# Mutating a minibinder against an Hpt domain-containing protein

The target was an Hpt domain-containing protein from the Bacteroidota/Chlorobiota group.

Target sequence: MTGNHVPGSYKYIDLNRFIHMTGNDDELKSIMLKKYIDTVARWGSDLFVAMERADFEAMRRVLHQMKPHLTMIGSEFLEKMITELHQLCHAGASEMAEIRRITTDFRDLVPDMTRELENEYEKTNG

Starting binder sequence: MARLERELERRIREVREVLKGNEELQRLLEEVIRAVREEVRRIGGGDEEAMREVVNDVRTLLNLMKEYAGKDPEFAMEILRHFIRKYQ

Folding the sequences together gives this model.
């Protein structure tokens, strides 16, 4: 029964706004969810590569691109993590230890985010 | 029905404004608007439920363009193409 979905059941994503926005348009939901699945892994990789190069401007560009997607599907936990990382990247090298820690944490949670998105994709008509 | 038609026109104006200055997104938007207006004509004056669905679709499009047109224009184009297909 589709009416039994509970948006708060996910750890990393929060689909309340996404579900409200897409309504009963299952094709739009599938298009958007597939895009998110493809994109999340790229964010983790791009941030980590940029961090390894100490390229904080590149990190800020990736984080800027992530924001509209996280507004739509990100939990409060994830939004806070990315907001903190974005602010640290303005300070740059003086914050490298914390930048490395958070970037690594984000990369390591990508598989779990992806699993949550794939679960919702399968619920949306498979 | 007149209220829903006024809301539809308001949302269309808002989406045009959001995409002002982005010629490729504007071209796709005008295709969406053409398809939406043909759908409104097919609905006629008596089916408020169908009209409400069209208004909701344009509201959804507006919100998505506000969120993605500047930061992820390729995704914005994919969304616009979805709506073109939806009304064909």
């Amino acid at each position: 029964m589709t009416g039994n979905h509970v948006p708060g059941s996910y750890k990393y994503i929060d689909l309340n706004r996404f579900i409200h926005m897409t309504g009963n348009d299952d094709e739009l939901k599938s298009i958007m969810l597939k895009k998110y699945i493809d994109t999340v892994a790229r964010w983790g990789s791009d941030l980590f590569v940029a961090m390894e190069r100490a390229d904080f401007e590149a990190m800020r560009r990736v984080l800027h691109q992530m924001k509209p997607h996280l507004t739509m599907i990100g939990s409060e936990f994830l939004e806070k993590m990315i907001t903190e990382l974005h602010q640290l990247c303005h300070a740059g090298a003086s914050e490298m230890a914390e930048i490395r820690r958070i970037t690594t944490d984000f990369r390591d949670l990508v598989p779990d985010m992806t699993r949550e998105l794939e679960n919702e994709y399968e619920k949306t008509n498979g | 029905m007149a209220r829903l038609e006024r809301e539809l026109e308001r949302r269309i104006r808002e989406v045009r404004e959001v995409l002002k200055g982005n010629e490729e997104l504007q071209r796709l938007l005008e295709e969406v608007i053409r398809a939406v207006r043909e759908e409104v004509r097919r609905i006629g004056g008596g089916d408020e439920e169908a009209m409400r669905e069209v208004v909701n679709d344009v509201r959804t499009l507006l919100n998505l363009m506000k969120e993605y047109a500047g930061k992820d224009p390729e995704f914005a184009m994919e969304i616009l193409r979805h709506f073109i297909r939806k009304y064909q």

All structures and binding outcomes here were predicted from models of the complex, and none was measured.

## Trial 1: L64K, D72R, F75L, K86S

In the binder, L64 packed on target M21 and M32, and loop residue D72 hydrogen-bonded to target H69. On helix 4, F75 lay against target M32, K35 and H69, while K86 formed a salt bridge with target D25. With these mutations, the binder was predicted to grip the target far worse.

It adopted a different pose, with K64 pairing with target D25 and E27, R72 losing steady contact and L75 only brushing target M21. Putting a charge against the methionines probably helped displace it.

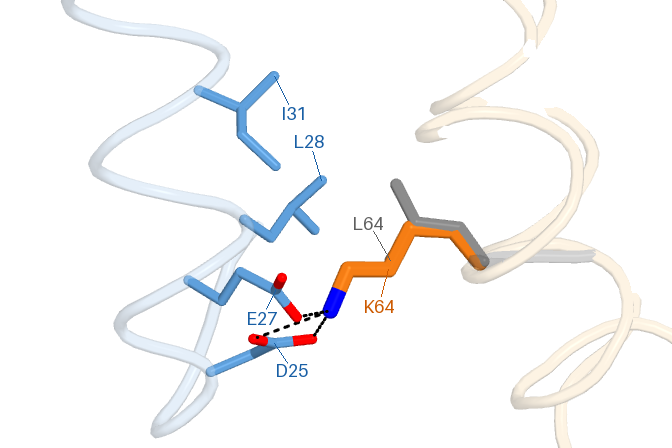
L64K near target D25, E27, L28 and I31, with the old binder overlaid on the new pose (old side chain gray, new orange, target blue). Here and below, any dashes link polar atoms that lie close in one sampled model; the text follows the consensus of the predictions, so the two can differ.

## Trial 2: K71N, F75D, H82V, R85I

Besides F75, this trial replaced K71, which touched target H64 and P68, and two residues of helix 4. H82 hydrogen-bonded to target D25, and R85 paired with target E27. Predicted engagement of the target waned sharply.

No reliable pose emerged. Plausibly, aspartate suited the nonpolar site of F75 poorly, and valine and isoleucine offered nothing to the target's acids.

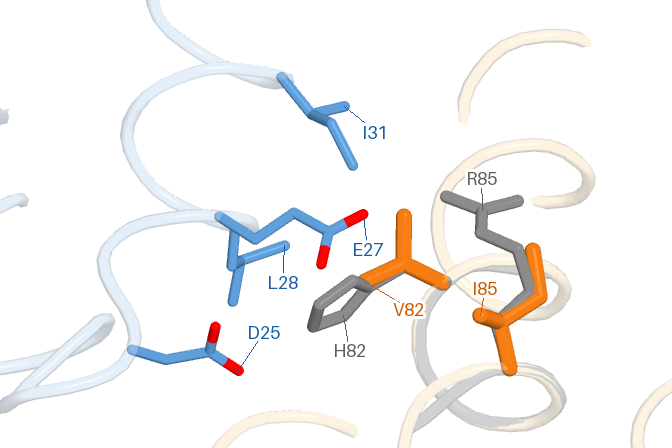
H82V and R85I, overlaid on the earlier pose, near target D25, E27, L28 and I31.

## Trial 3: E67L, E78K, H82N, K86R

Binder E67 grazed target P68, T71 and M72, E78 rested on target I31, and H82 and K86 both bound target D25. Carrying these mutations, the binder formed a much weaker predicted interaction than the parent sequence, the best design so far.

The model could not place it confidently. Asparagine may have failed to reproduce the histidine ring's packing on target E27, L28 and I31.

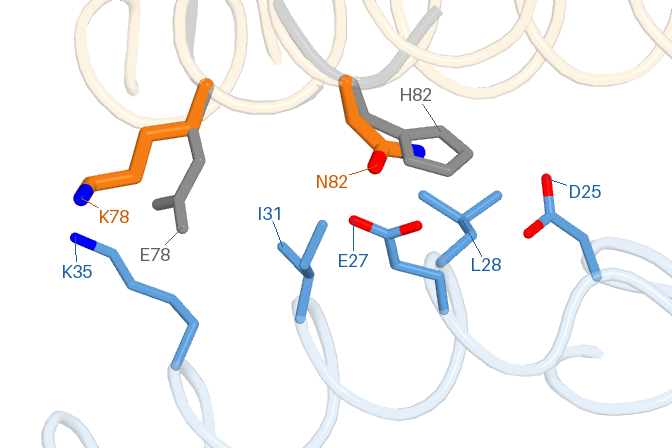
H82N and E78K, overlaid on the earlier pose, near target D25, E27, L28, I31 and K35.

## Trial 4: V15A, N56E, T60I, L62A

Of these binder residues, only T60 on helix 3 steadily touched the target, packing on M21 and hydrogen-bonding to its backbone. The combination was predicted to enhance affinity and became the parent sequence.

I60 packed on target T22, and the other new residues stayed out of contact. Binder L64 and I79 gained target L28, and E67 settled on target M72. Closer nonpolar packing may explain the gain, but no single mutation could be credited.

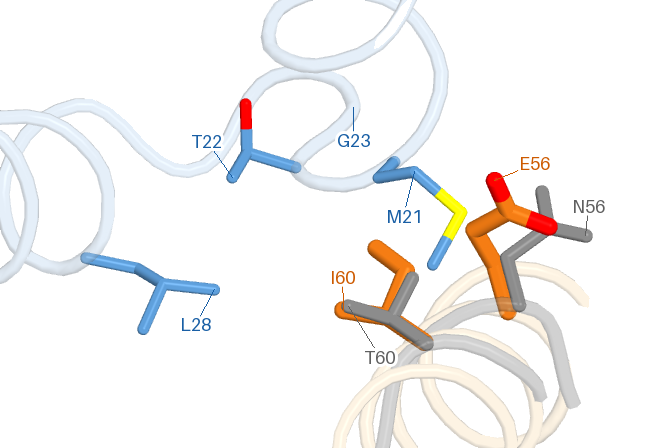
T60I and N56E with target M21, T22, G23 and L28.

## Trial 5: R59L, I60L, Y68K, I79T

Binder R59 grazed target H20, I60 touched target T22, and I79 touched target L28. In the loop, Y68 hydrogen-bonded to target Y36 and packed on P68, H69 and M72. The model expected binding to fall steeply.

With the pose uncertain, the cause was too. One candidate was the smaller, polar threonine facing target L28.

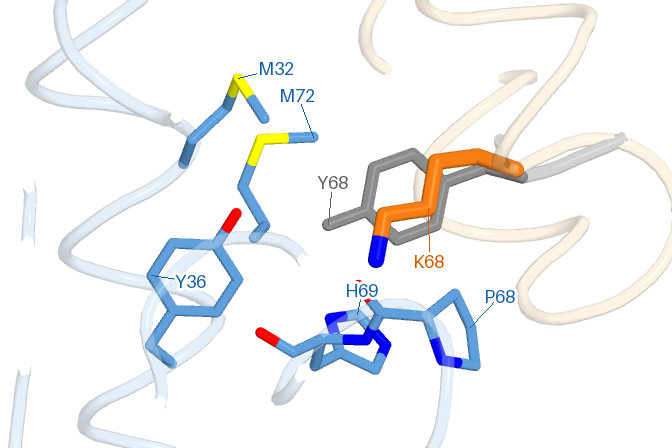
Y68K, overlaid on the earlier pose, near target M32, Y36, P68, H69 and M72.

## Trial 6: R59P, L64A, Y68F, F83Y

Alongside R59 and Y68, this trial changed L64, now against target M21, L28 and M32, and F83, against target L28. The modelled grip was far worse.

F68 kept the ring's packing but lost the hydrogen bond, while A64 and Y83 hardly reached the target. Alanine probably left a gap, and proline, lacking a backbone NH, may have distorted helix 3.

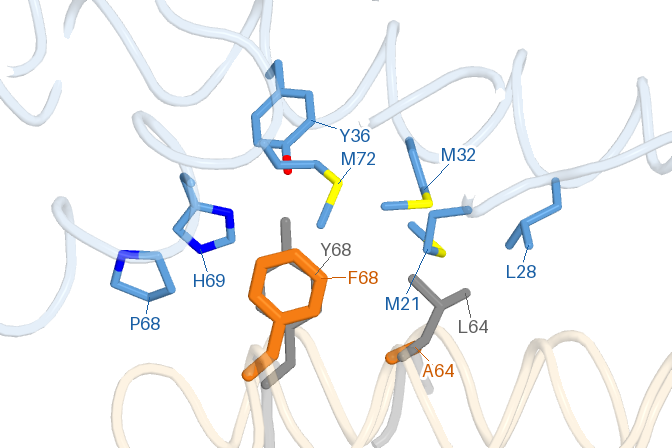
Y68F and L64A with target M21, L28, M32, Y36, P68, H69 and M72.

## Trial 7: R59H, L64I, F75L, F83Y

Binder R59 lay at the edge near target H20, while L64, F75 and F83 covered the target's nonpolar M21, L28 and M32. Engagement was predicted to wane.

I64 lost target M32, L75 kept only target K35, and Y83 merely skimmed target D25 and L28. These conservative swaps suggested that shape mattered as well as hydrophobicity.

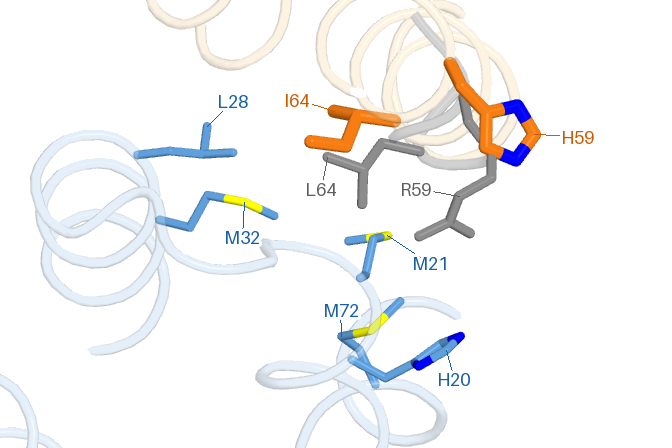
L64I and R59H with target H20, M21, L28, M32 and M72.

## Trial 8: R59L, Y68T, D72W, E78L

Binder Y68 and D72 both touched target H69, and D72 also paired with target K35. R59 and E78 only brushed target H20 and I31, respectively. The computed interaction was much weaker than that of the parent sequence.

W72 spread across target K35, Y36, T39 and H69, and L78 packed on target I31 and K35, but T68 lost contact. The added bulk apparently did not repay the loop's lost interactions.

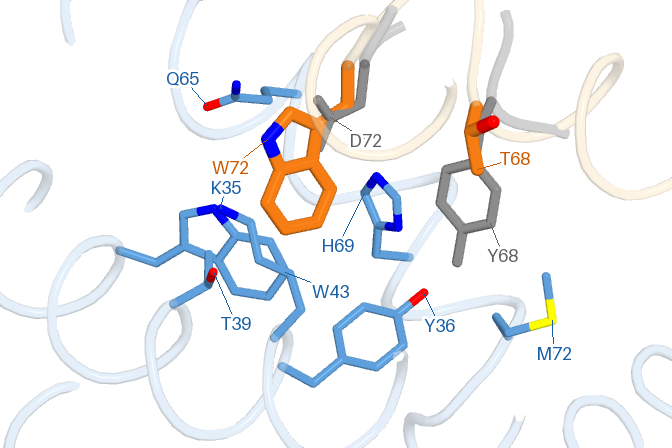
D72W and Y68T with target K35, Y36, T39, W43, Q65, H69 and M72.

## Trial 9: I60Q, L64Y, Y68T, K71H

Binder I60 and L64 covered target T22, M21, L28 and M32, while Y68 and K71 flanked target P68. The predicted effect was a large reduction in affinity.

Y64 reached target M72 but left L28, Q60 barely made contact and T68 made no steady contact. Binder E67 also lost a salt bridge to target R17. The larger tyrosine may have pushed helix 3 out of place.

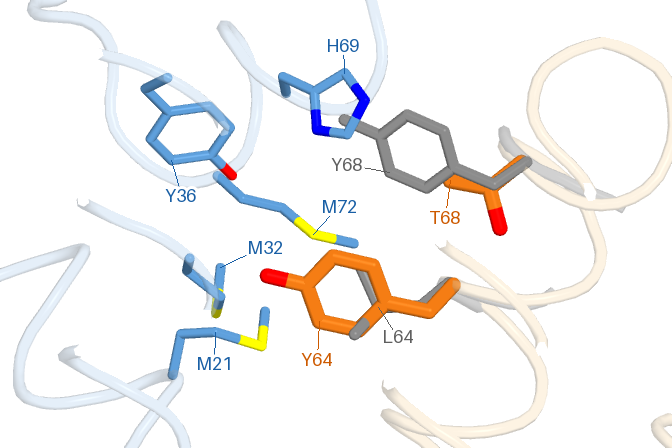
L64Y and Y68T with target M21, M32, Y36, H69 and M72, the old binder overlaid on the new pose.

## Trial 10: E38R, V40A, Y68R, K71G

Binder E38 and V40, on helix 2, had no steady target contact. Y68 touched target Y36, P68, H69 and M72, and K71 touched target H64 and P68. The model expected binding to rise, and this variant became the parent sequence.

R68 kept only target P68 and G71 lost contact, but binder A69 now packed on target P68 and H69, and E67 on target M21. Glycine's flexibility may have let the loop reseat itself, though that was not isolated. The tyrosine was evidently dispensable in this combination.

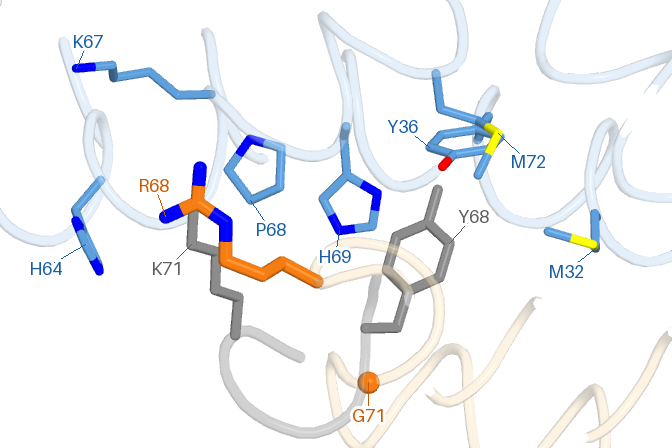
Y68R and K71G with target M32, Y36, H64, K67, P68, H69 and M72.

## Trial 11: E74W, E78D, F83A, R85K

On helix 4, E74 now formed salt bridges with target K35 and R42. F83 packed on target L28, while E78 and R85 brushed target I31. This binder was predicted to grip far worse.

No dependable pose was found. Tryptophan could not balance the target's positive charges, and alanine probably uncovered target L28.

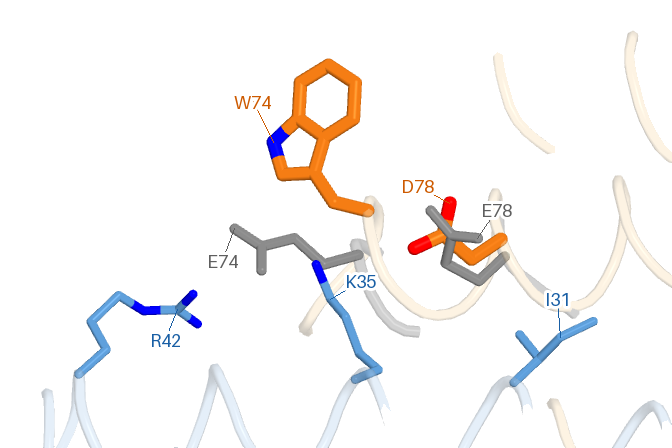
E74W and E78D, overlaid on the earlier pose, near target I31, K35 and R42.

## Trial 12: I60W, N63M, F75Y, H82L

Binder I60 touched target T22, and N63 grazed target M21. F75 now lay against target K35, Y36, T39 and H69, and H82 still bound target D25. Modelled engagement dropped sharply.

The placement was uncertain. Leucine could not hydrogen-bond to target D25, and the larger aromatics may have crowded the interface.

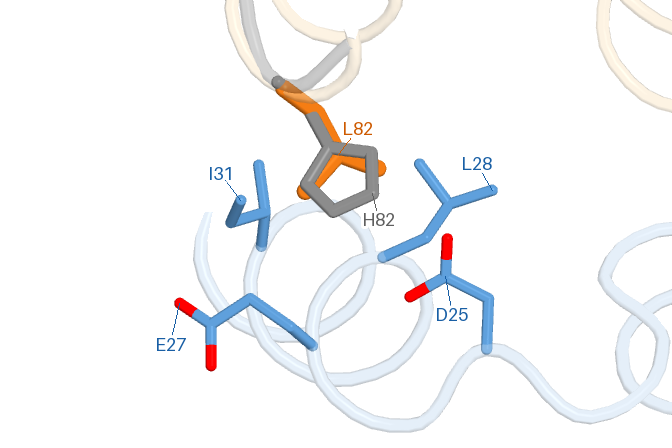
H82L, overlaid on the earlier pose, near target D25, E27, L28 and I31.

## Trial 13: E67W, R68I, E74I, I79M

Binder E67 paired with target R17, and E74 with target K35 and R42. R68 touched target P68, and I79 touched target L28 and M32. The predicted interaction was far weaker than that of the parent sequence.

W67 packed broadly, but the salt bridges vanished, M79 left target L28, and binder A69 lost its packing. Nonpolar side chains seemed poor substitutes for acids facing basic residues.

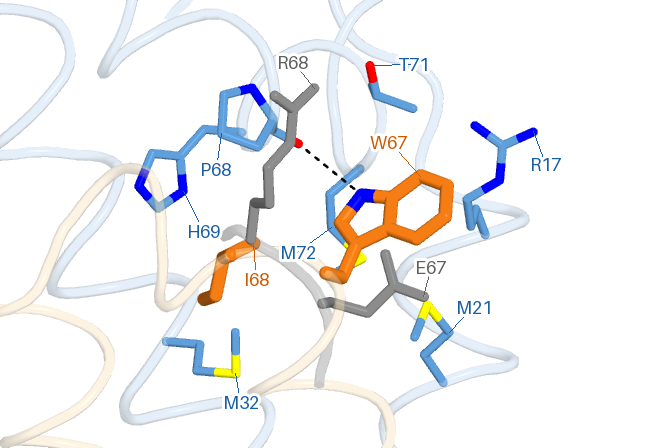
E67W and R68I with target R17, M21, M32, P68, H69, T71 and M72.

## Trial 14: D57R, D72Y, F75W, E78M

Binder D57 sat near the like charge of target D25, D72 and F75 both touched target H69, and E78 grazed target I31. These mutations were predicted to reduce affinity greatly.

R57 found no partner, and Y72 traded the hydrogen bond for packing on target Q65. Although W75 added target M32, binder A69 came away, suggesting that the bulkier rings unseated the loop.

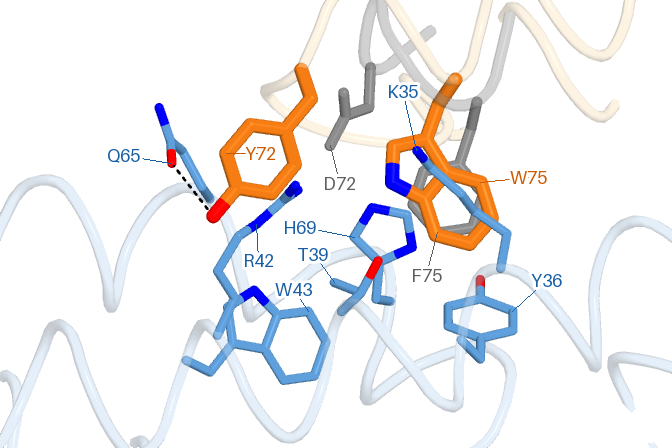
F75W and D72Y with target K35, Y36, T39, R42, W43, Q65 and H69.

## Trial 15: I60L, L64E, F75M, F83Y

All the replaced binder residues made packing contacts: I60 with target T22, L64 with M21 and M32, F75 around Y36, and F83 with L28. The model expected a steep fall in binding.

It gave no trustworthy pose. Burying glutamate against methionines was a likely cost, since a charge gives up water there without gaining a partner.

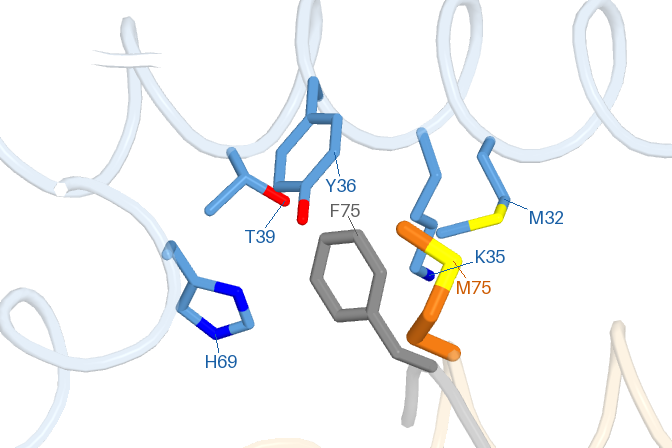
F75M with target M32, K35, Y36, T39 and H69.

## Trial 16: E74Q, F75W, I79E, K86R

Along helix 4, E74 and F75 met target K35, I79 covered target L28 and M32, and K86 paired with target D25. The computed grip was much worse.

Again the pose was unresolved. The variant removed a charge facing basic residues and added one facing nonpolar residues, and either could have hurt.

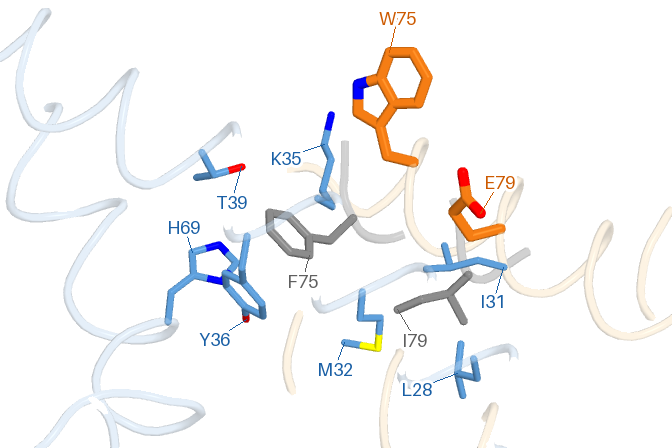
F75W and I79E, overlaid on the earlier pose, near target L28, I31, M32, K35, Y36, T39 and H69.

## Trial 17: R11Y, R34K, E39R, I60T

Binder R11, R34 and E39, on helices 1 and 2, had no steady target contact, while I60 packed on target T22. Predicted engagement persisted about unchanged, and the parent sequence was kept.

T60 packed on target T22 too, though binder A69 lost target P68. Either β-branched residue seemed acceptable, casting doubt on T60I as the source of the gain in trial 4.

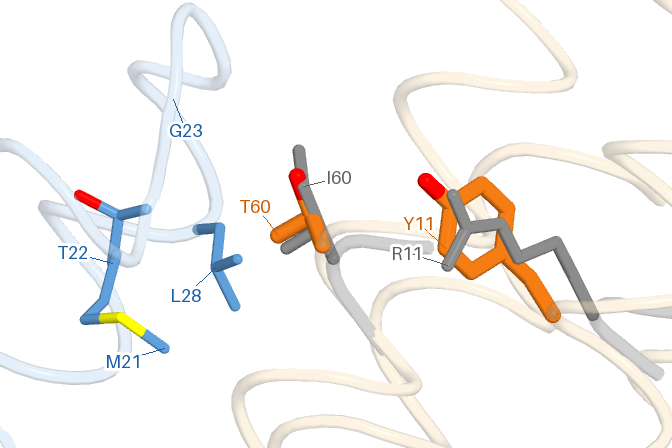
I60T and R11Y with target M21, T22, G23 and L28.

## Trial 18: D57G, E67A, E74S, F75H

Binder D57 lay near target D25, E67 paired with target R17, and E74 with target K35 and R42, beside the F75 ring. The variant's predicted interaction was weaker than that of the parent sequence.

H75 kept the ring's contacts and hydrogen-bonded to target T39, while S74 hydrogen-bonded to target K35. These bonds probably could not offset the lost salt bridges and the loop packing lost at binder R68 and A69.

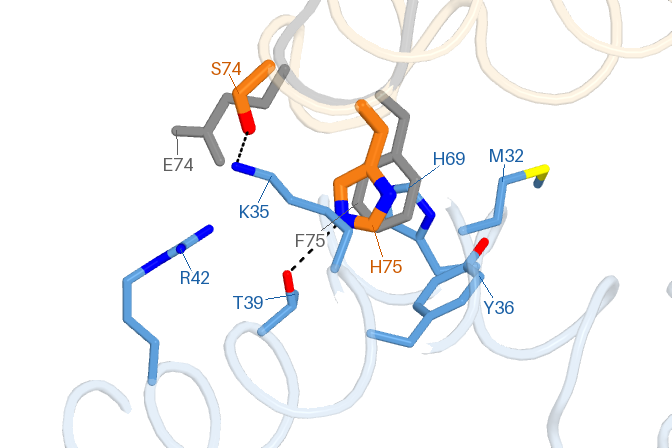
F75H and E74S with target M32, K35, Y36, T39, R42 and H69.

## Trial 19: E67A, A69P, F75Y, E78R

Binder E67 paired with target R17, A69 packed on target P68, H69 and M72, F75 lay by target Y36, and E78 brushed target I31. The model predicted a large loss of affinity.

The binder could not be positioned with confidence. Proline may have forced the loop out of shape, compounding the loss of the acid at position 67.

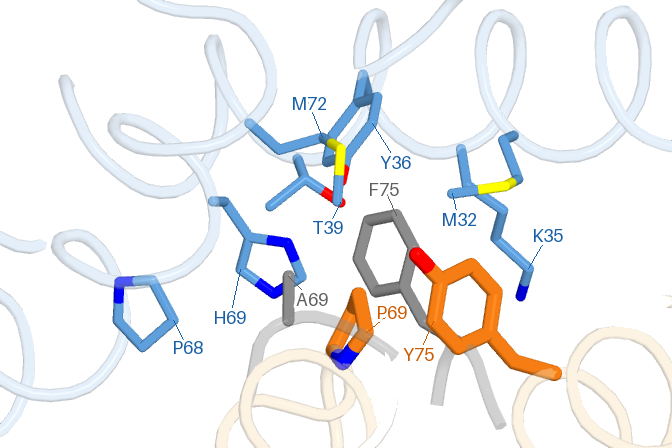
F75Y and A69P, overlaid on the earlier pose, near target M32, K35, Y36, T39, P68, H69 and M72.

## The final design

The best design came from trial 10 and carried V15A, E38R, V40A, N56E, T60I, L62A, Y68R and K71G. It was predicted to bind far better than the starting binder, with a confidently modelled interface.

Final binder sequence: MARLERELERRIREAREVLKGNEELQRLLEEVIRAVRREARRIGGGDEEAMREVVEDVRILANLMKERAGGDPEFAMEILRHFIRKYQ

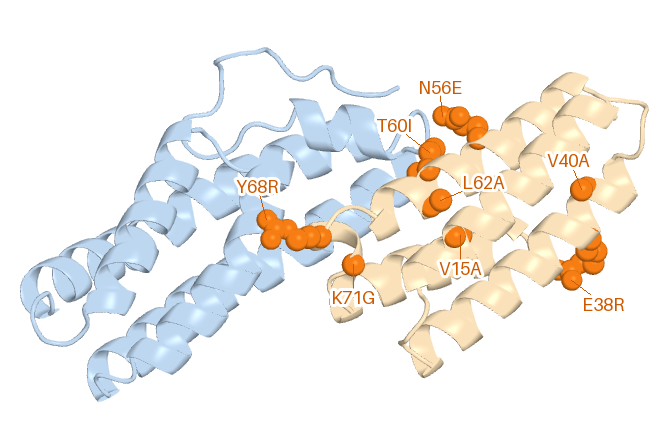
The final complex, with the target pale blue, the binder pale orange and the side chains that differ from the start as orange spheres.

## What this target wants from a binder

Because mutations came in groups, these preferences are inferred. The predictions favored well-fitted nonpolar side chains at the center: binder L64, I79 and F83 over target M21, L28 and M32, and F75 against target K35, Y36, T39 and H69. Position 60 accepted isoleucine or threonine beside target T22.

Around that center, they favored complementary polar groups: binder E67 for target R17, E74 for target K35 and R42, D72 for target H69, and H82 and K86 for target D25. The preferred loop combined R68 and G71 with a small A69 lying against target P68, H69 and M72.

They disfavored charges at binder positions 64, 75 and 79, removal of the acids at 67 and 74, bulky aromatics at 72, and prolines at 59 or 69. Every variant that replaced L64, F75, H82 or F83 was predicted to bind worse, even when the substitution was conservative.